# Designing a Nanobody Against Ribonuclease P Protein

The target was the protein component of ribonuclease P from Eubacteriales, part of the enzyme that trims precursor transfer RNAs. Its binding site spanned several strands and neighbouring helices and loops, mixing hydrophobic patches with serines, lysines and arginines.

Target sequence: MIFSESLKKNQDFQSVYRAADSKANRYLVLYRLDNGLSKNRIGISVSKKVGNSVVRHHMCRLIRESYRLNEKSIKPGYDLVVVVRPLAKGRSYREIESALLHLMKLQDLYQELSSENQDEKDLNRND

Starting nanobody: EVQLLESGGGEVQPGGSLRLSCAASGFTFSNAIMSWYRQAPGKQREWVSTIYHGDIKDYAESVKGRFTISRDNAKNTLYLQMSSLRAEDTAVYYCATPVFRGGFLEVEDDEYWGQGTLVTVKP

Folding the sequences together gives this model.
């Protein structure tokens, strides 16, 4: 993770829900809250409605990997909670990744790399 | 402290209706994820329905078209309207809300649970 960390405290999860800023598709619900930081904090909610422990850890891994591989395209400054819906059970990585990115775009969290960000990356690589 | 108290259970004839309630406190109820589960004698607890932010709802296939989940944010109360009840719906019904303990590596699927309310559909 480059600029993201885990959302750890239940109070922080409750604050994201209280903001009531969410979008859903058939597989996921994504809640967001502007956190006033230069980083993101992300949590994943997978309950017994999705399946047993093995299924739930698998779904969590798919969502974590989808976020990690696309993190550079996600705007910083948000607390995020991804909630897994029962229909997501058994979906492939590609289906879950597509569902996550769809919600990121719907909530205006998706961005292309800016010229400033691209210049910083080039400098770091040339160092 | 999170507290959930179910009520409205009882005995009913096949084809009958009941409305379950869950009084909630100790957390921000508005827009919280809330679920109903049930446990029949000798069986594992199974998921029944979930309500999300707004009017987004999910149902187990076995109850679709017969059960309706809803809530009243002003009263901090979750509801399950059950109709066309069958003998297989006999169970203790529990309401639940997630416990959030961490991020990617620490996702524990804990939920706070009520004590349950018994629904008996007579044969």
């Amino acid at each position: 993770m480059i600029f993201s960390e885990s959302l750890k405290k239940n109070q922080d999860f409750q604050s994201v829900y209280r903001a009531a800023d969410s979008k859903a598709n058939r597989y996921l619900v994504l809640y967001r809250l502007d956190n006033g930081l230069s980083k993101n904090r992300i949590g994943i909610s997978v309950s017994k409605k999705v399946g047993n422990s093995v299924v739930r850890h698998h779904m969590c891994r798919l969502i974590r990997e989808s976020y990690r591989l696309n993190e550079k395209s996600i705007k910083p400054g948000y607390d995020l909670v991804v909630v897994v819906r029962p229909l997501a059970k058994g979906r492939s990585y590609r289906e879950i990744e597509s569902a996550l990115l769809h919600l990121m775009k719907l909530q205006d969290l998706y961005q292309e790399l800016s010229s400033e960000n691209q210049d910083e990356k080039d400098l770091n690589r040339n160092d | 402290e999170v507290q959930l108290l179910e009520s409205g259970g009882g005995e009913v004839q096949p084809g009958g209706s009941l409305r379950l309630s869950c009084a909630a406190s100790g957390f921000t109820f508005s827009n919280a994820i809330m679920s109903w589960y049930r446990q029949a004698p000798g069986k594992q607890r199974e998921w029944v329905s979930t309500i999300y932010h707004g009017d987004i709802k999910d149902y187990a296939e076995s109850v679709k078209g017969r059960f309706t989940i809803s809530r009243d944010n002003a009263k901090n109360t979750l509801y399950l309207q059950m109709s066309s009840l069958r003998a297989e719906d006999t169970a203790v019904y529990y309401c639940a809300t997630p416990v959030f303990r961490g991020g990617f590596l620490e996702v524990e699927d804990d939920e706070y649970w009520g004590q349950g309310t018994l629904v008996t559909v007579k044969p």

All structures and outcomes here were computed predictions, not laboratory measurements. Numbering is sequential along each chain and follows no antibody scheme. Every substitution was in one of the binder's three recognition loops, CDR1 to CDR3.

## Mutant 1

Asn31Arg in CDR1, with Gly102Ala, Gly103Lys and Asp109Ile in CDR3, left the predicted hold far looser than the starting design's. Gly103 had formed a backbone hydrogen bond with target Leu7, and Asp109 had rested against target Val46. The mutant could not be placed reliably, perhaps because added positive charge suited this basic site poorly.

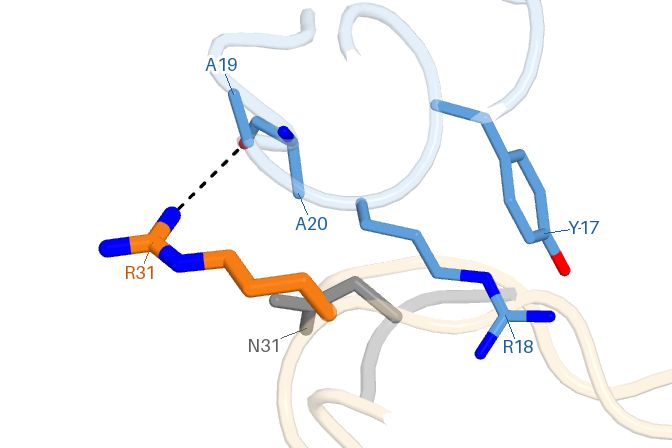
Asn31Arg near target Tyr17, Arg18 and Ala20, with the old side chain gray, the new orange and target residues blue. Here and below, any dashes link polar atoms that lie close in one sampled model; the discussion ignores those that don't recur across predictions.

## Mutant 2

When His53Phe and Asp58Trp in CDR2 were combined with Phe100Leu and Arg101Asn in CDR3, predicted binding went down sharply. No dependable complex emerged. Tryptophan could not reproduce Asp58's salt bridge with target Arg85, nor phenylalanine His53's hydrogen bond to target Ser22, so either loss may have contributed.

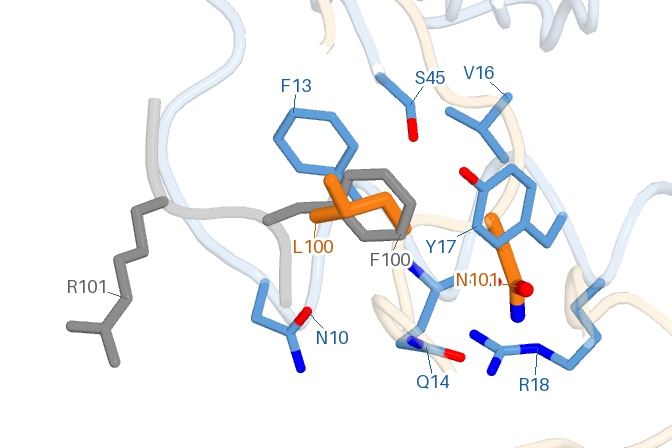
Phe100Leu and Arg101Asn, laid onto the earlier pose, near target Asn10, Phe13 and Tyr17.

## Mutant 3

Here Tyr52Ser in CDR2, with Phe100Tyr, Gly103Ala and Asp109Gly in CDR3, greatly lowered predicted binding. The binder adopted a different pose. Tyr52 had lain against target Val29, Lys49 and Val83, but Ser52 met Lys23 and Ala24 instead, while the binder's Tyr100 took over the valines. Removing the ring at 52 may have released an anchor.

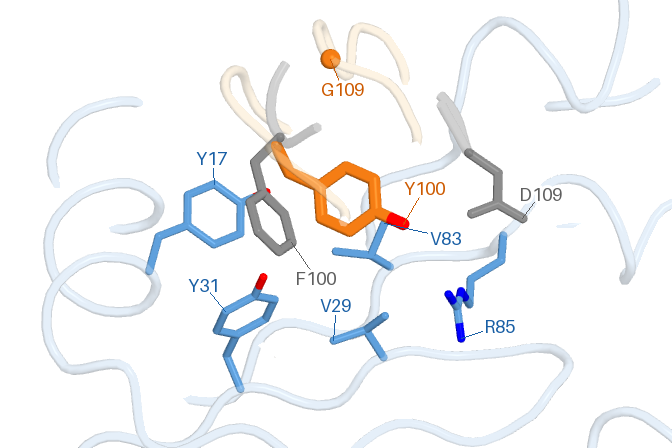
Phe100Tyr and Asp109Gly near target Tyr17, Val29 and Val83, with the old binder laid onto the new pose.

## Mutant 4

With Asn31Asp in CDR1, His53Ser in CDR2, and Pro98Glu and Leu105Asp in CDR3, the binder was expected to bind more tightly. Pro98 had only grazed target Ser45, whereas Glu98 hydrogen-bonded to target Ser45 and Ser47 and formed a salt bridge with Lys49. Ser53 gave up histidine's contacts with target Ala20 and Ser22 but kept its backbone bond to Tyr31.

The added acids plausibly complemented the basic surface, although no substitution was tested alone. All four were carried forward.

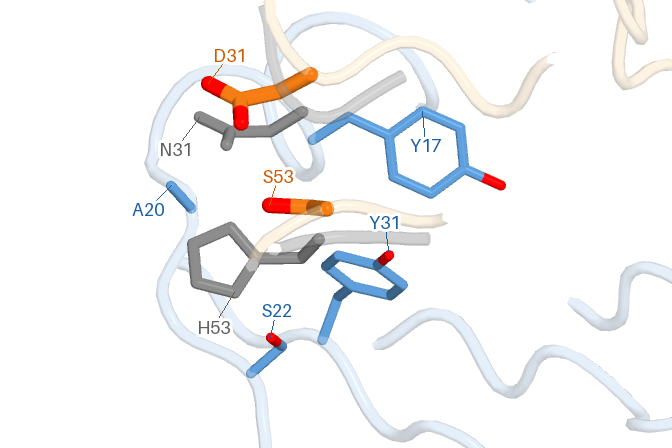
His53Ser and Asn31Asp near target Tyr17, Ala20, Ser22 and Tyr31.

## Mutant 5

On this prediction, Ser53Phe in CDR2, with Glu98Asp, Arg101Glu and Glu106Trp in CDR3, would make binding much weaker. No trustworthy pose was found. The shorter Asp98 may have fallen short of target Ser45, Ser47 and Lys49, or Phe53 may have crowded target Tyr31.

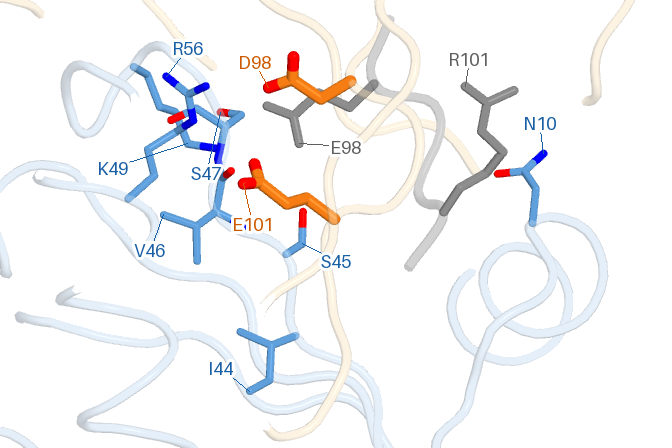
Arg101Glu and Glu98Asp, laid onto the earlier pose, near target Ser45, Ser47 and Lys49.

## Mutant 6

Thr28Asp and Ile33Trp in CDR1 left the modelled grip far looser than that of the best design so far. Thr28 had touched target Arg18, and Ile33 had nestled against target Tyr17 and Val83. The mutant's placement was uncertain, but tryptophan may have been too bulky for the space isoleucine filled.

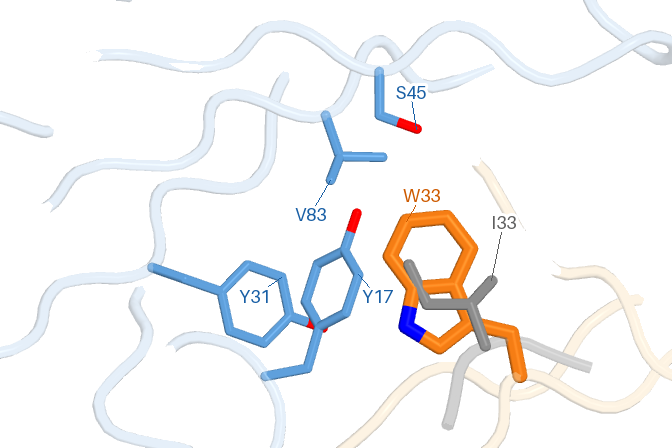
Ile33Trp near target Tyr17, Tyr31 and Val83.

## Mutant 7

When Tyr52Met, Ile56Arg and Asp58Asn were made in CDR2, along with Val107Phe in CDR3, computed binding fell steeply. Tyr52 and Ile56 had covered target Val29, and Val107 had met target His57 and Cys60. No reliable structure resulted. Placing a charge on a hydrophobic patch and neutralizing the partner of target Arg85 were both plausible costs.

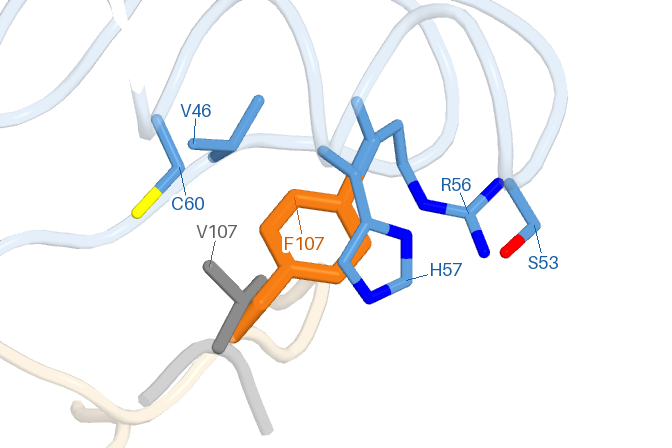
Val107Phe near target Val46, His57 and Cys60.

## Mutant 8

Here Val99Ile and Phe100His in CDR3 raised predicted binding. In the best design so far, Phe100 had leaned on target Phe13. His100 kept that contact, reached target Ser45, and hydrogen-bonded to Tyr17 and, through its own backbone, to Asn10. A polar ring seemed to suit this partly aromatic, partly polar surface.

Ile99 engaged target Asn10 more fully than valine had, while binder Ser53 and Gly103 gained bonds to the backbones of target Tyr17 and Ile44, respectively. Binder Glu98 lost its salt bridge. Both substitutions were kept.

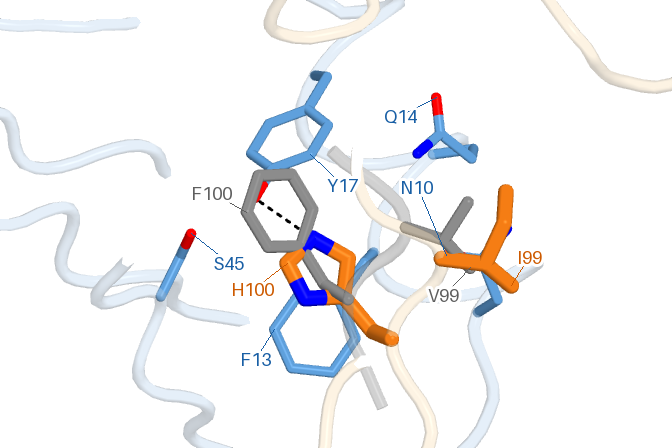
Phe100His and Val99Ile near target Asn10, Phe13 and Tyr17.

## Mutant 9

With Ser53Ala in CDR2 and His100Phe in CDR3, the binder was expected to bind less tightly. Both positions lost their hydrogen bonds to target Tyr17, and binder Gly103 lost its bond to target Ile44. This suggested that the polar groups mattered, without separating their contributions.

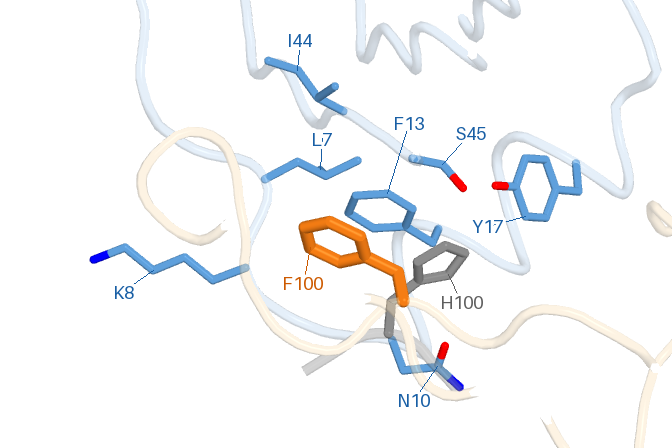
His100Phe near target Asn10, Phe13, Tyr17 and Ile44.

## Mutant 10

According to the prediction, reverting four positions through Ser53His, Ile99Val, His100Phe and Asp105Leu would make binding far weaker. The hydrogen bonds to target Tyr17 again disappeared, Val99 scarcely reached target Asn10, and Leu105 could not keep the salt bridge that Asp105 had made with target Arg68.

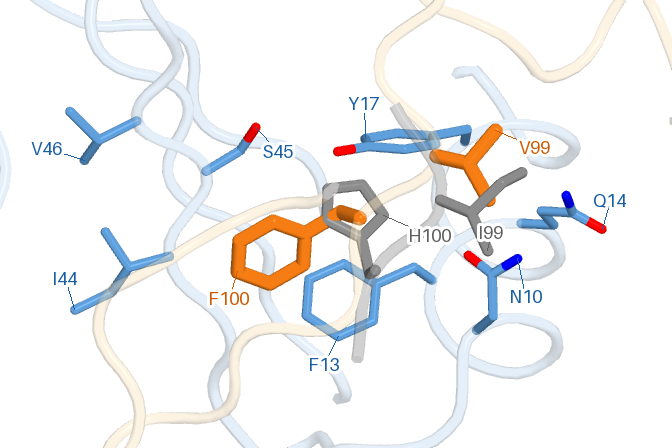
His100Phe and Ile99Val near target Asn10, Phe13 and Ser45.

## Mutant 11

Ser53His, Ile99Val and His100Phe, this time with Asp105 retained, left the predicted hold far looser than that of the best design so far. A large drop therefore did not require losing Asp105. Phe100 shifted toward target Val46 and Ser47, and the bonds to target Tyr17 and Ile44 vanished. Recovering the salt bridge between binder Glu98 and target Lys49 did not compensate.

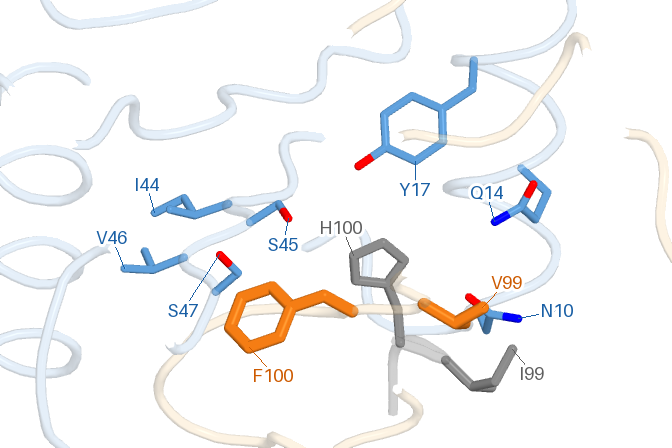
His100Phe and Ile99Val near target Asn10, Ser45, Val46 and Ser47.

## Mutant 12

When Asp31Ser in CDR1 was paired with His100Phe, predicted binding went down. Ser31 added hydrogen bonds to the target backbone at Tyr17 and Arg18. However, Phe100 retained only target Asn10 among histidine's partners, and binder Ser53 let go of target Tyr17. These losses apparently outweighed the gains.

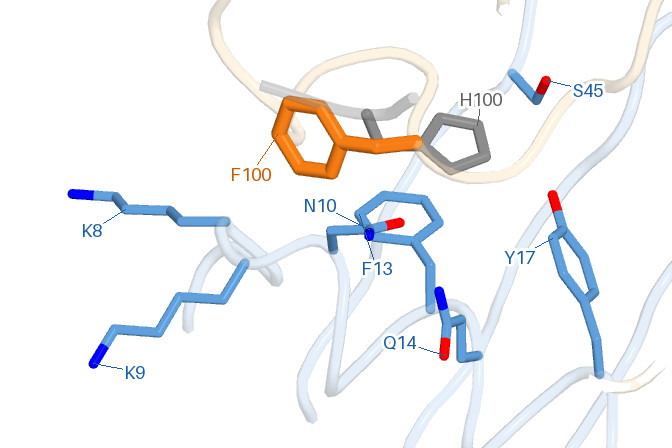
His100Phe near target Asn10, Phe13, Gln14 and Tyr17.

## Mutant 13

Here Ile33Leu in CDR1, Ile56Gln in CDR2, and Gly102Glu and Gly103Arg in CDR3 lowered modelled binding greatly. Glu102 gained a salt bridge with target Lys8, but Leu33 lost target Tyr17 and Val83, and Gln56 moved from target Val29 to Ala24. Arg103 lacked glycine's backbone bond to target Ile44, and neighbouring Phe104 released target Met1 and Ser6. Glycine may have been what let this loop approach closely.

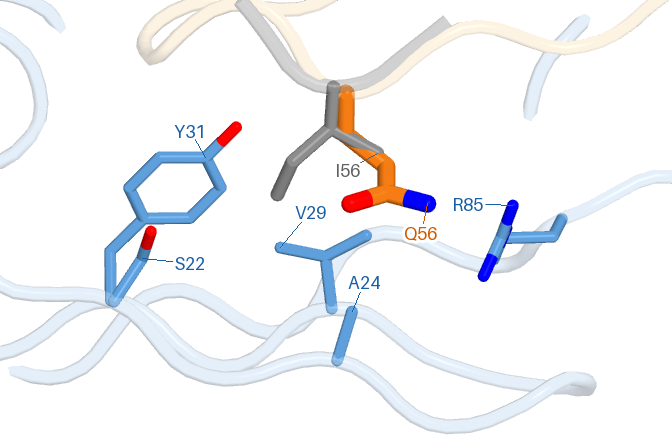
Ile56Gln near target Ala24, Val29 and Tyr31.

## Mutant 14

With Asp31Tyr and Ala32Ser in CDR1 and Asp58Trp in CDR2, the binder was expected to bind much less tightly. Asp31 had adjoined target Tyr17 and Arg18, and Asp58 had paired with target Arg85. Removing acids beside arginines was a likely cost, though no convincing pose was available to confirm it.

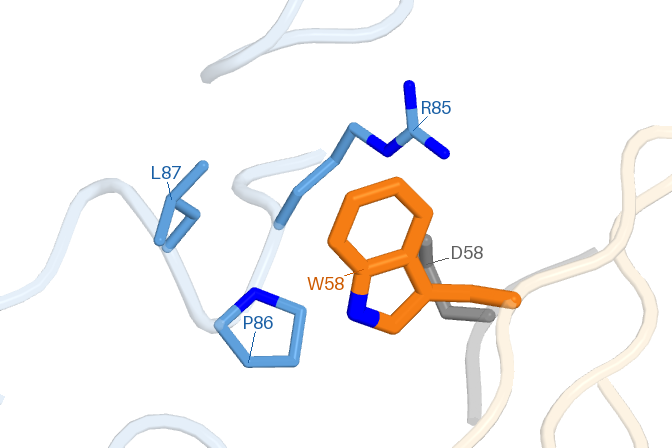
Asp58Trp near target Arg85, Pro86 and Leu87.

## Mutant 15

On this prediction, Ala32Val in CDR1, with Val107Gln and Glu111Thr in CDR3, would make binding stronger. Their own contacts did not explain this: all three new residues only brushed the target, and both the contact with its Cys60 and the salt bridge with its Lys48 were lost. The benefit may have been indirect, since binder Asp31 gained a salt bridge with target Arg18 and binder Tyr52 regained target Val29. All three were carried forward.

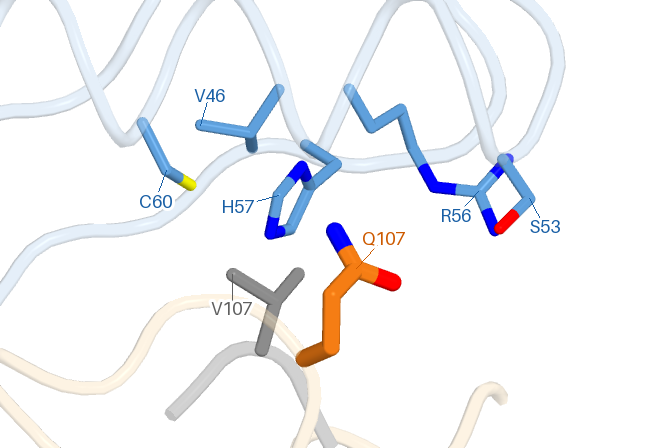
Val107Gln near target Val46, His57 and Cys60.

## Mutant 16

Ser30Tyr, Asp58Tyr and Glu98Tyr, one in each loop, left the computed grip far looser than that of the best design so far. Asp58 had engaged target Arg85 and Pro86, and Glu98 had lain against target Ser47. The binder found no settled position, possibly because bulky rings had replaced acids facing a basic surface.

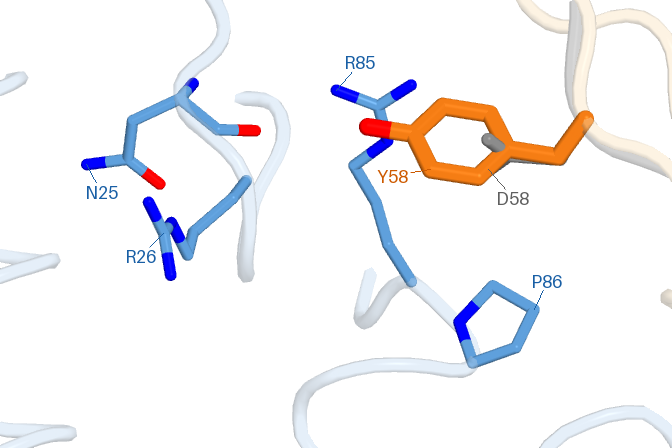
Asp58Tyr, laid onto the earlier pose, near target Arg85 and Pro86.

## The final design

Mutant 15 was the best overall, with predicted binding far stronger than at the start. It carried Asn31Asp, Ala32Val, His53Ser, Pro98Glu, Val99Ile, Phe100His, Leu105Asp, Val107Gln and Glu111Thr, and its interface was modelled with confidence.

Final sequence: EVQLLESGGGEVQPGGSLRLSCAASGFTFSDVIMSWYRQAPGKQREWVSTIYSGDIKDYAESVKGRFTISRDNAKNTLYLQMSSLRAEDTAVYYCATEIHRGGFDEQEDDTYWGQGTLVTVKP

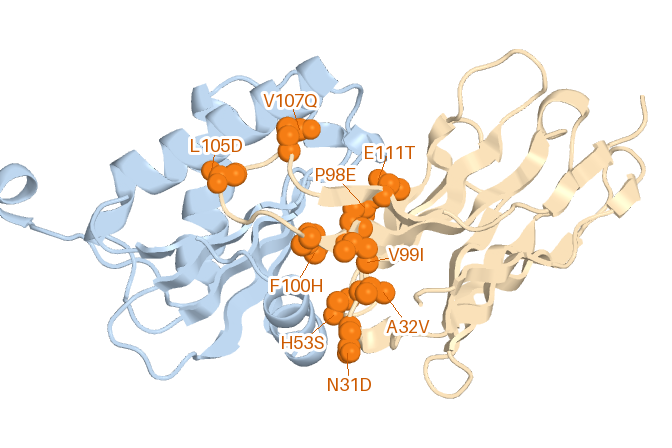
The final complex, with the target pale blue, the binder pale orange and side chains that differ from the start as orange spheres.

## What this target wants from a binder

The predictions favored hydrophobic side chains over the target's strands: binder Ile33, Tyr52 and Ile56 around target Val29 and Val83, and binder Phe104 against target Ile42, Ile44 and helical Tyr67. Framework residues Tyr37, Trp47 and Trp113 cradled target Lys48 and Lys49, although they, like Phe104, were never varied.

Beside target Tyr17, the predictions favored hydrogen-bonding side chains, namely a small serine at binder position 53 and histidine at 100. They also favored Gly103 for backbone pairing, Asp31 and Asp58 opposite target Arg18 and Arg85, and Glu98 beside target Ser47.

Disfavored combinations added bulk at binder position 33, removed the acid at 58, restored phenylalanine at 100 or put a side chain at 103. Because substitutions always came in groups, each of these preferences remained an inference.